Student: The target is rubredoxin from Sutterella, with this sequence: MNDNEVSDDVLPTSLSGSDVSDGLDRLMRARITPEMHMQCKVCWFVYDPEEGLPEFGIEPGTPFNDLPEDWTCPECGHPKASFIPAEGF

The starting minibinder has this sequence: SLRALFDYAIKTYLILKKMGYSREKLQSILKEMFMFIFKEYGMSLEEFRDNLIYVLNNPDFDDPMAKLKVRNLIRQVDKEIKKRERKKLKLLNN

Here is the predicted structure of the unmutated complex.
């Protein structure tokens, strides 16, 4: 019944401050898959990992989580924190 | 007509903007209204795209950020149309 590996990665029972931060990072990353389209909630620009942004030096196949932490939306300049998973049609 | 619904959506957005709704809330409301119209009125993706282009051509819809949002939504509709066409062609070739 319980074959879920996520619980082993998320919350160790004996934690320091850095261990808690690492666990939260893993939980947040587990939400965002390598193929996931990510939409800027400010201007609705969608980052498509399959396309990348070659004109900005980001090769096709680059997951959103692999984008530099200081990367910003090419349309409006907002940071990665402004992105949410894109909804479909 | 379905274009009248998009005109209504623009008017509603502009009224809420004048009332001082936050930028984040306005973003959510505009997208929700367009998606609601698309899904509830049996509109094709091509019709949806054409109505979004109609929104861009409305002189009262002149906020550059709002226009950027609609242009990005149009791009995503076009990508979905092309995705569905590729899938259809793949099935026919098998």
């Amino acid at each position: 019944m319980n074959d879920n590996e996520v619980s082993d990665d998320v919350l160790p029972t004996s934690l320091s401050g850095s261990d808690v931060s690492d666990g939260l990072d893993r939980l947040m990353r587990a939400r965002i898959t390598p193929e996931m389209h990510m939409q800027c909630k400010v201007c609705w620009f969608v980052y498509d990992p399959e396309e990348g942004l070659p004109e900005f030096g980001i090769e096709p196949g680059t997951p959103f989580n692999d984008l530099p932490e200081d990367w910003t939306c090419p349309e409006c300049g907002h940071p990665k924190a402004s992105f949410i998973p894109a909804e479909g049609f | 007509s379905l274009r009248a619904l998009f005109d209504y959506a623009i008017k509603t957005y502009l009224i809420l903007k004048k009332m001082g709704y936050s930028r984040e809330k306005l973003q959510s409301i505009l997208k929700e209204m367009f998606m609601f119209i698309f899904k509830e009125y049996g509109m094709s993706l091509e019709e949806f795209r054409d109505n979004l282009i109609y929104v861009l051509n409305n002189p009262d819809f002149d906020d550059p950020m709002a226009k950027l949002k609609v242009r990005n939504l149009i791009r995503q509709v076009d990508k979905e149309i092309k995705k569905r066409e590729r899938k259809k062609l793949k099935l026919l070739n098998n």

Tutor: All the structures and binding outcomes here come from computation, not from measurement.

Student: The first design makes the binder edit Q76E, in helix 4, where the glutamine rests against the target's V46 and F89. What happens?

Tutor: The edit is predicted to be neutral, so the starting design remains the running best. Glutamate touches the same residues, probably because it has nearly the size and shape of glutamine.

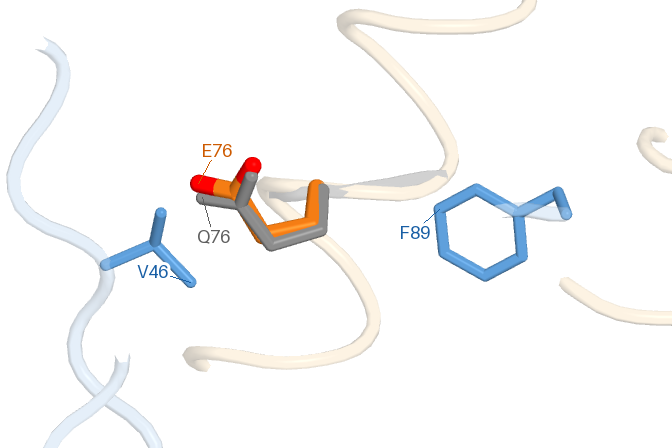
Q76E is shown near the target's V46 and F89, with the old side chain gray, the new one orange and target residues blue. Throughout, dashed lines are the polar contacts of just the one model drawn; the discussion ignores those that don't recur across predictions.

Student: What about N72H? This helix 4 asparagine hydrogen-bonds to the backbone of the target's C43 and lies against its W44 and F45.

Tutor: That is computed to be unfavorable, and it is dropped. No reliable bound arrangement emerges, but a histidine ring may be unable to reproduce the small amide's hydrogen-bond geometry.

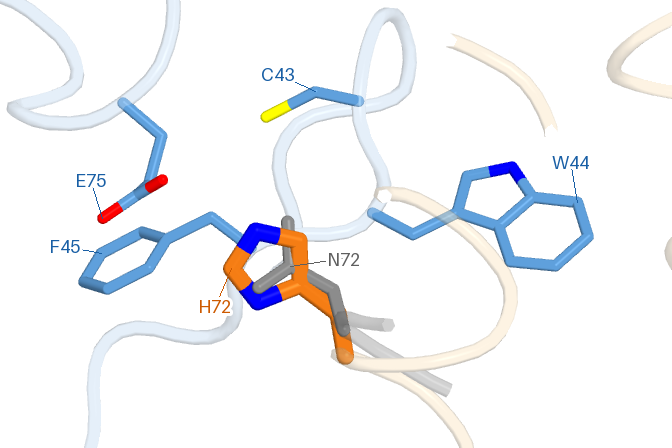
N72H is shown with the target's C43, W44, F45 and E75.

Student: Next come L68R and E80K, both in helix 4. The leucine touches the target's C43 and E75, and the glutamate its F89.

Tutor: Together they are predicted to be strongly deleterious, and neither is kept. The binder's placement becomes uncertain. Losing compact nonpolar packing could matter, as could reversing a charge, and the effects cannot be separated.

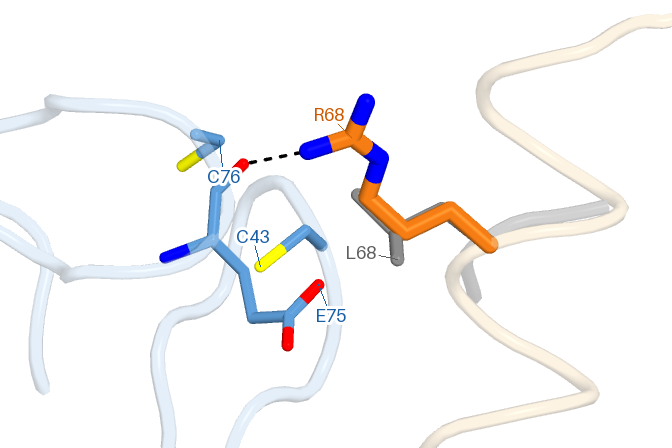
L68R appears beside the target's C43, E75 and C76.

Student: How about Q27I with N72F? The binder's Q27, in helix 2, touches the target's V42 and hydrogen-bonds to its backbone, while N72 bonds to the target's C43 backbone.

Tutor: This design is computed to be highly unfavorable and is set aside. There is no dependable complex to inspect, but neither new side chain can form those hydrogen bonds, which plausibly contributes.

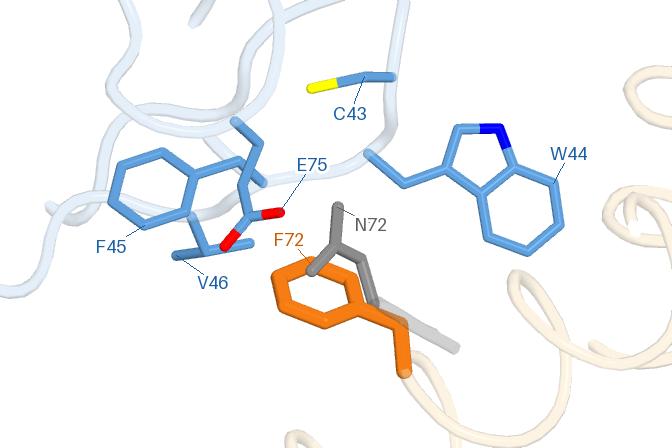
N72F is drawn with the target's C43, W44, F45, V46 and E75.

Student: Suppose N72R is paired with L45A. The asparagine sits against the target's C43, W44 and F45, and the helix 3 leucine against its F89.

Tutor: The pair is predicted to be strongly deleterious, leaving the running best unchanged. The new contacts are uncertain. Alanine may be too short to reach the target's F89, and arginine too long for the asparagine's place.

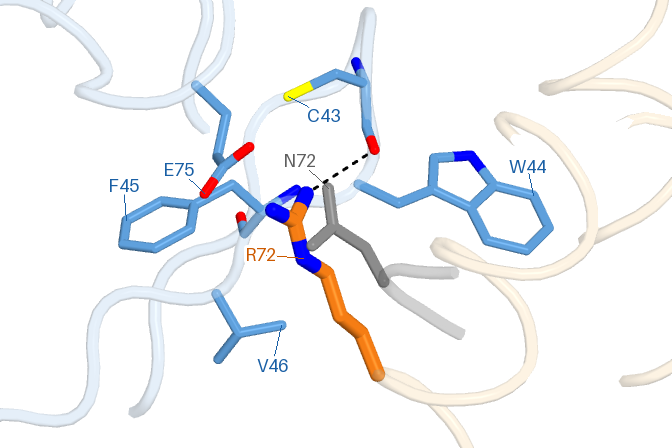
N72R is shown among the target's C43, W44, F45, V46 and E75.

Student: And M35W with L68N? The helix 2 methionine contacts the target's F89, and the leucine its C43 and E75.

Tutor: They are computed to be unfavorable and are not carried forward. With no trustworthy placement, I can only suggest that tryptophan crowds its surroundings or that polar asparagine packs less well than leucine.

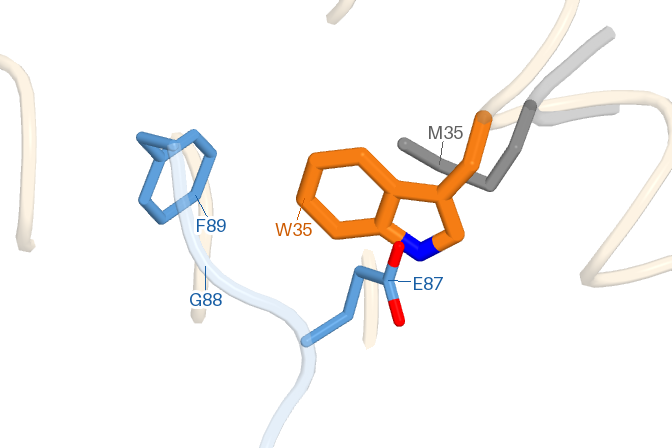
M35W appears with the target's E87, G88 and F89.

Student: Another design combines N72S and L73K. The asparagine bonds to the target's C43 backbone, and the neighboring leucine lies against the target's W44 and F89.

Tutor: This combination is predicted to be severely deleterious, so it is discarded. The binder finds no clear position. A charge beside those aromatic rings could be costly to bury, and serine may fall short of the backbone.

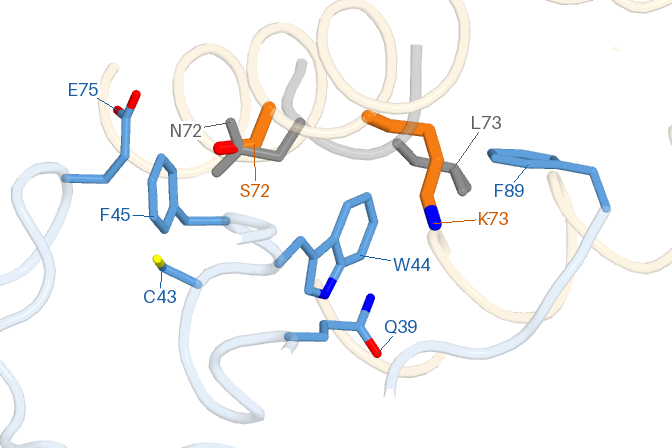
N72S and L73K are drawn with the target's Q39, C43, W44, F45, E75 and F89.

Student: What do Q27N and F48L do? The glutamine bonds to the target's V42 backbone, while the helix 3 phenylalanine only grazes the target's F89.

Tutor: Their joint effect is predicted to be neutral, and the running best stands. The shorter N27 loses the hydrogen bond and just brushes the target's K41, V42 and W44, while L48 settles against its F89. The binder's M65 also loses contact with the target's C43. Gains and losses may cancel.

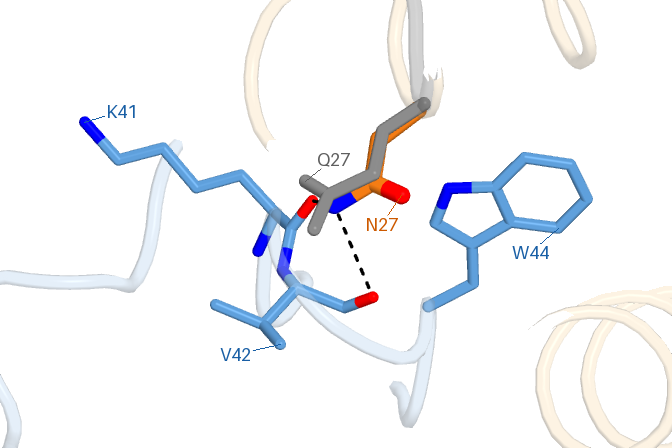
Q27N is shown beside the target's K41, V42 and W44.

Student: Then there is R84F, in helix 4. The arginine makes only glancing contact with the target's F89.

Tutor: It is computed to be unfavorable, so arginine stays. The modelled complex is too uncertain for its contacts to explain why.

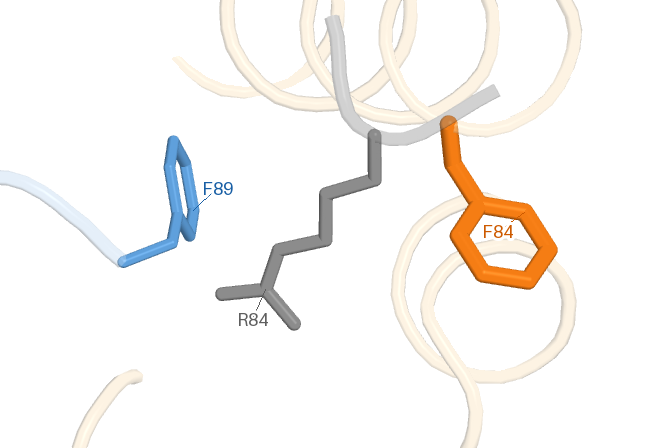
R84F appears with the target's F89.

Student: How does M65K fare? That helix 4 methionine leans on the target's C43.

Tutor: The edit is predicted to be deleterious and is left behind. No convincing placement results. A charged lysine may suit the surface around that cysteine less well than a nonpolar methionine does.

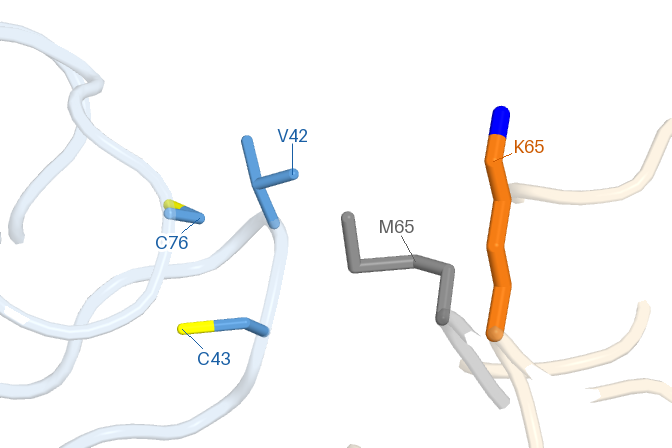
M65K is drawn with the target's V42, C43 and C76.

Student: Consider L30K and L45F. The first leucine, in helix 2, touches the target's W44, and the second touches its F89.

Tutor: That design is computed to be highly unfavorable, and both leucines stay. Its contacts cannot be read reliably. Lysine may spoil the nonpolar cover on the target's W44, or phenylalanine may crowd its F89.

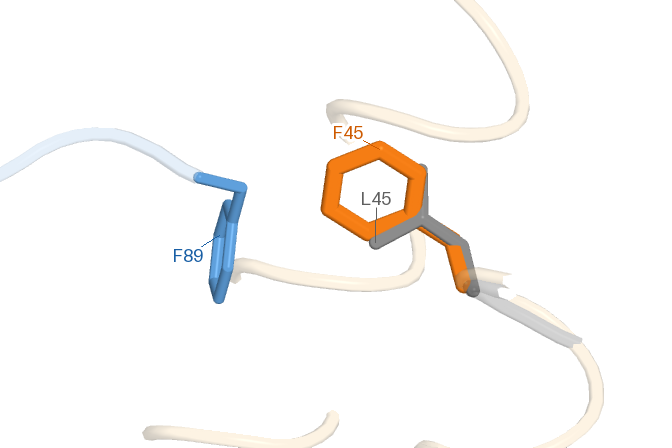
L45F is shown with the target's F89, with the variant laid onto the earlier design's pose.

Student: What about K31Y with K69R? In helix 2, K31 hydrogen-bonds to the target's Q39 and touches its W44. In helix 4, K69 rests on the target's C43 and W44.

Tutor: These edits are predicted to be strongly beneficial, and the design becomes the running best. Y31 lies against the target's Q39 and W44. R69 keeps the lysine's contacts, touches the target's V42 and hydrogen-bonds to its backbone. Elsewhere, the binder's F34 meets the target's W44 and the binder's K39 forms a salt bridge with the target's E87, though the bridge from binder R75 to target E75 is lost. Tyrosine's broad ring probably packs well here, and arginine offers more hydrogen-bond donors than lysine, but neither edit can be credited alone.

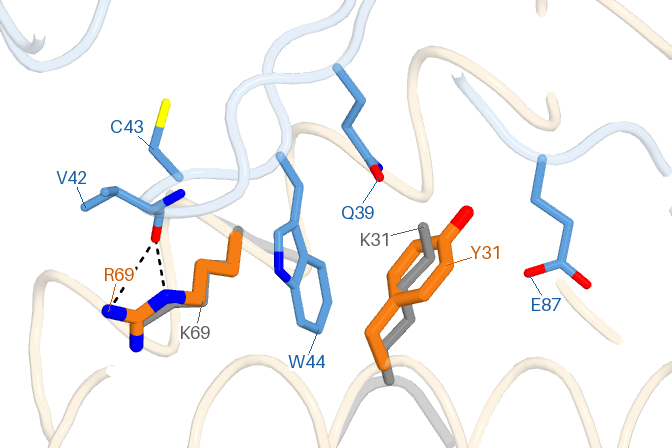
K69R and K31Y appear with the target's Q39, V42, C43, W44 and E87.

Student: On that background, what does Q76Y do? The glutamine still touches the target's V46 and F89.

Tutor: It is computed to be favorable and joins K31Y and K69R in the running best. Tyrosine retains those contacts, reaches the target's A86 and H37, and hydrogen-bonds to that histidine. Since glutamate is predicted to be neutral here in the starting design, the larger ring and its hydroxyl probably supply useful reach. Other contacts shift too. The target's F89 gains the binder's F48 and loses its L73, and binder R75 regains its bridge to target E75. The binder's K79 now packs against the target's E51 but loses its bridge to the target's D48.

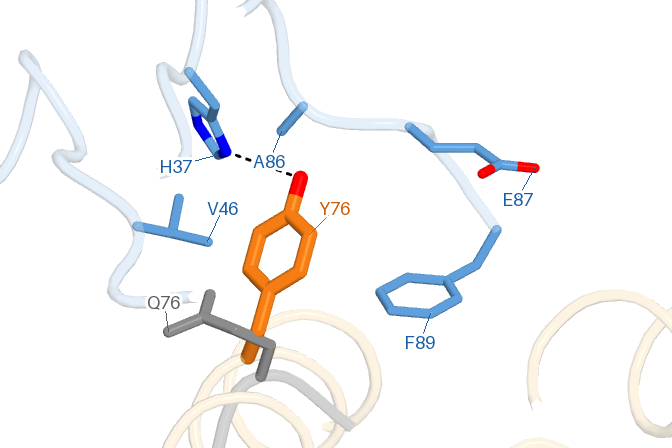
Q76Y is drawn with the target's H37, V46, A86, E87 and F89.

Student: Next is K11E, in helix 1, where the lysine has no consistent contact with the target.

Tutor: This charge reversal is predicted to be neutral and is not adopted. Glutamate makes no lasting contact either, which likely explains the result.

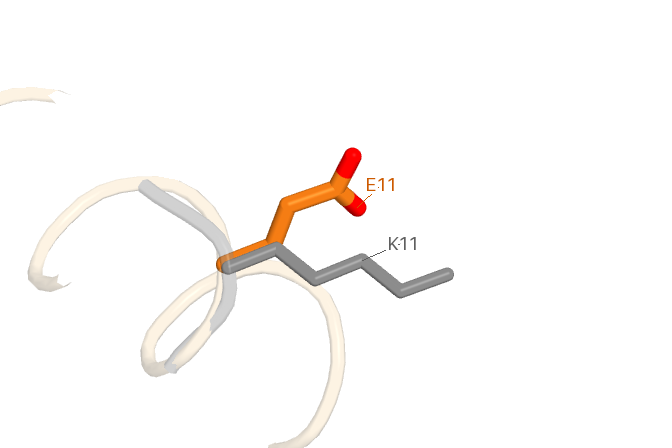
K11E is shown, with no target residue close enough to draw.

Student: And N72Y with L73A? The asparagine still bonds to the target's C43 backbone and touches its W44 and F45, while the leucine touches that same tryptophan.

Tutor: The design is computed to be highly unfavorable, so the running best holds. No well-defined complex emerges. Tyrosine may be too bulky for the asparagine's site, and alanine may leave a gap beside the tryptophan.

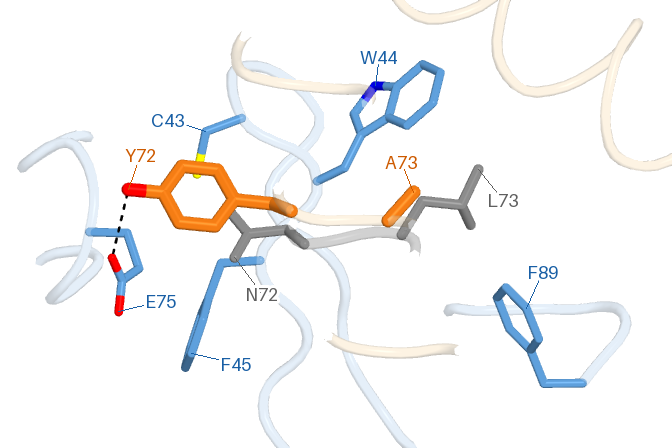
N72Y and L73A appear with the target's C43, W44, F45, E75 and F89.

Student: What of K25Q in helix 2 and D60E in a binder loop? Neither original residue steadily touches the target.

Tutor: The pair is predicted to be neutral and is not retained. The replacements also stay out of regular contact, so the interface probably changes little.

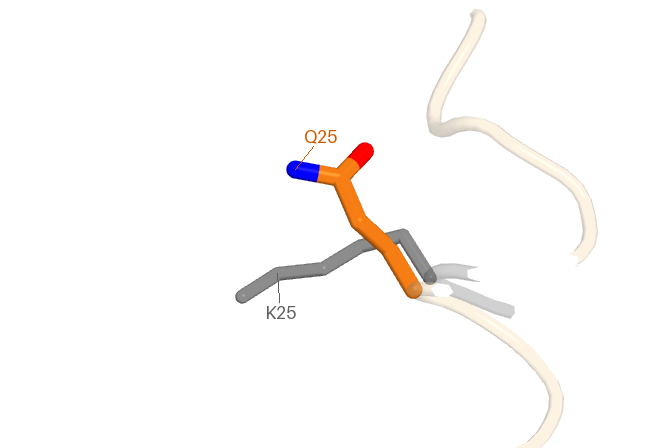
K25Q is shown without target residues, as none is near enough.

Student: How about Y31R? In the running best, the tyrosine lies against the target's Q39 and W44 and also hydrogen-bonds to that glutamine.

Tutor: That edit is predicted to be deleterious, and tyrosine stays. Arginine still touches the target's W44 but loses its Q39. The binder's K39 gains packing against the target's E87 and a hydrogen bond to its G88 backbone, apparently without making up the loss. This suggests that tyrosine's ring and hydroxyl suit the site better than a flexible, charged chain.

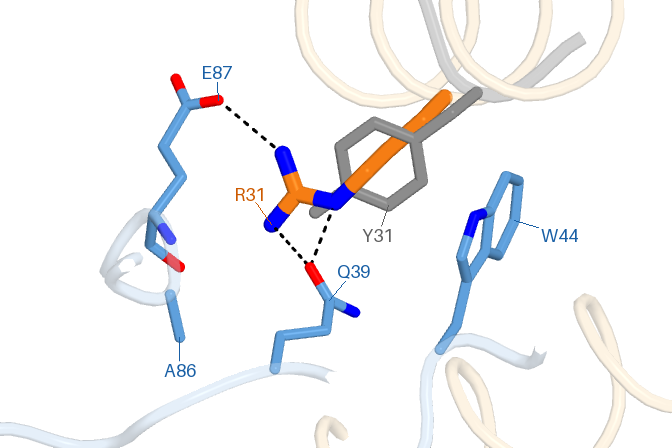
Y31R is drawn with the target's Q39, W44, A86 and E87.

Student: What happens with N58H, at a binder loop position with no persistent target contact?

Tutor: It is computed to be neutral, leaving the running best as it is. Histidine likewise makes no steady contact, presumably because the position lies outside the interface.

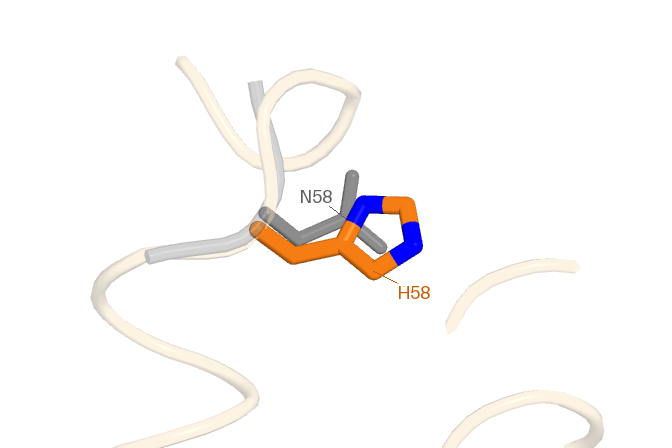
N58H is shown, with no target residue near enough to include.

Student: Which design is best overall?

Tutor: The one carrying K31Y, K69R and Q76Y, which together are predicted to be strongly beneficial relative to the start, with a confidently modelled interface. Its sequence is: SLRALFDYAIKTYLILKKMGYSREKLQSILYEMFMFIFKEYGMSLEEFRDNLIYVLNNPDFDDPMAKLRVRNLIRYVDKEIKKRERKKLKLLNN

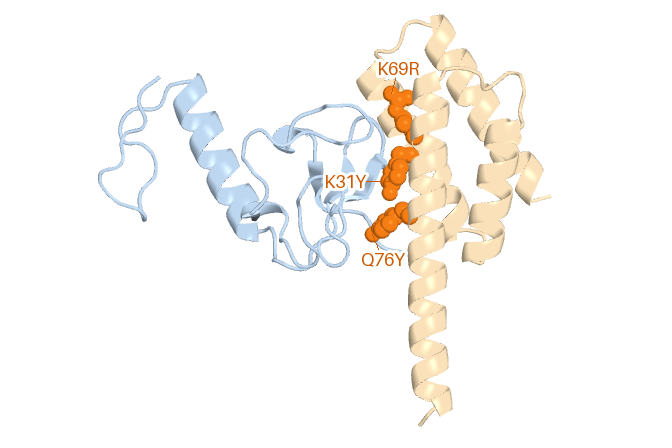
The whole final complex is shown with the target pale blue, the binder pale orange and the side chains that differ from the start as orange spheres.

Student: So what does this target want from a binder?

Tutor: The predictions favor nonpolar cover for the target's aromatic W44 and F89. The binder's L30, Y31, F34 and L73 gather around the tryptophan, and its M35, F38, L45, F48, Y76 and V77 around the phenylalanine. Tyrosines suit binder positions 31 and 76, where they combine packing with hydrogen bonds to the target's Q39 and H37.

They also favor hydrogen bonds to the backbone of the target's K41, V42 and C43, supplied by the binder's Q27, R69 and N72 respectively, although R69's own contribution is not isolated and Q27's bond appears expendable. Asparagine looks the safest choice at 72: every design replacing it is computed to be unfavorable, though only N72H changes it alone. Salt bridges from the binder's K39, R75 and K79 to the target's E87, E75 and E51 round out the modelled interface.

In the binder, the predictions argue against histidine at 72, lysine at 65, arginine at 31 and phenylalanine at 84. Less directly, paired edits caution against charging, shrinking or enlarging the nonpolar side chains at 30, 35, 45, 68 and 73. The edits away from the interface bring no predicted gain.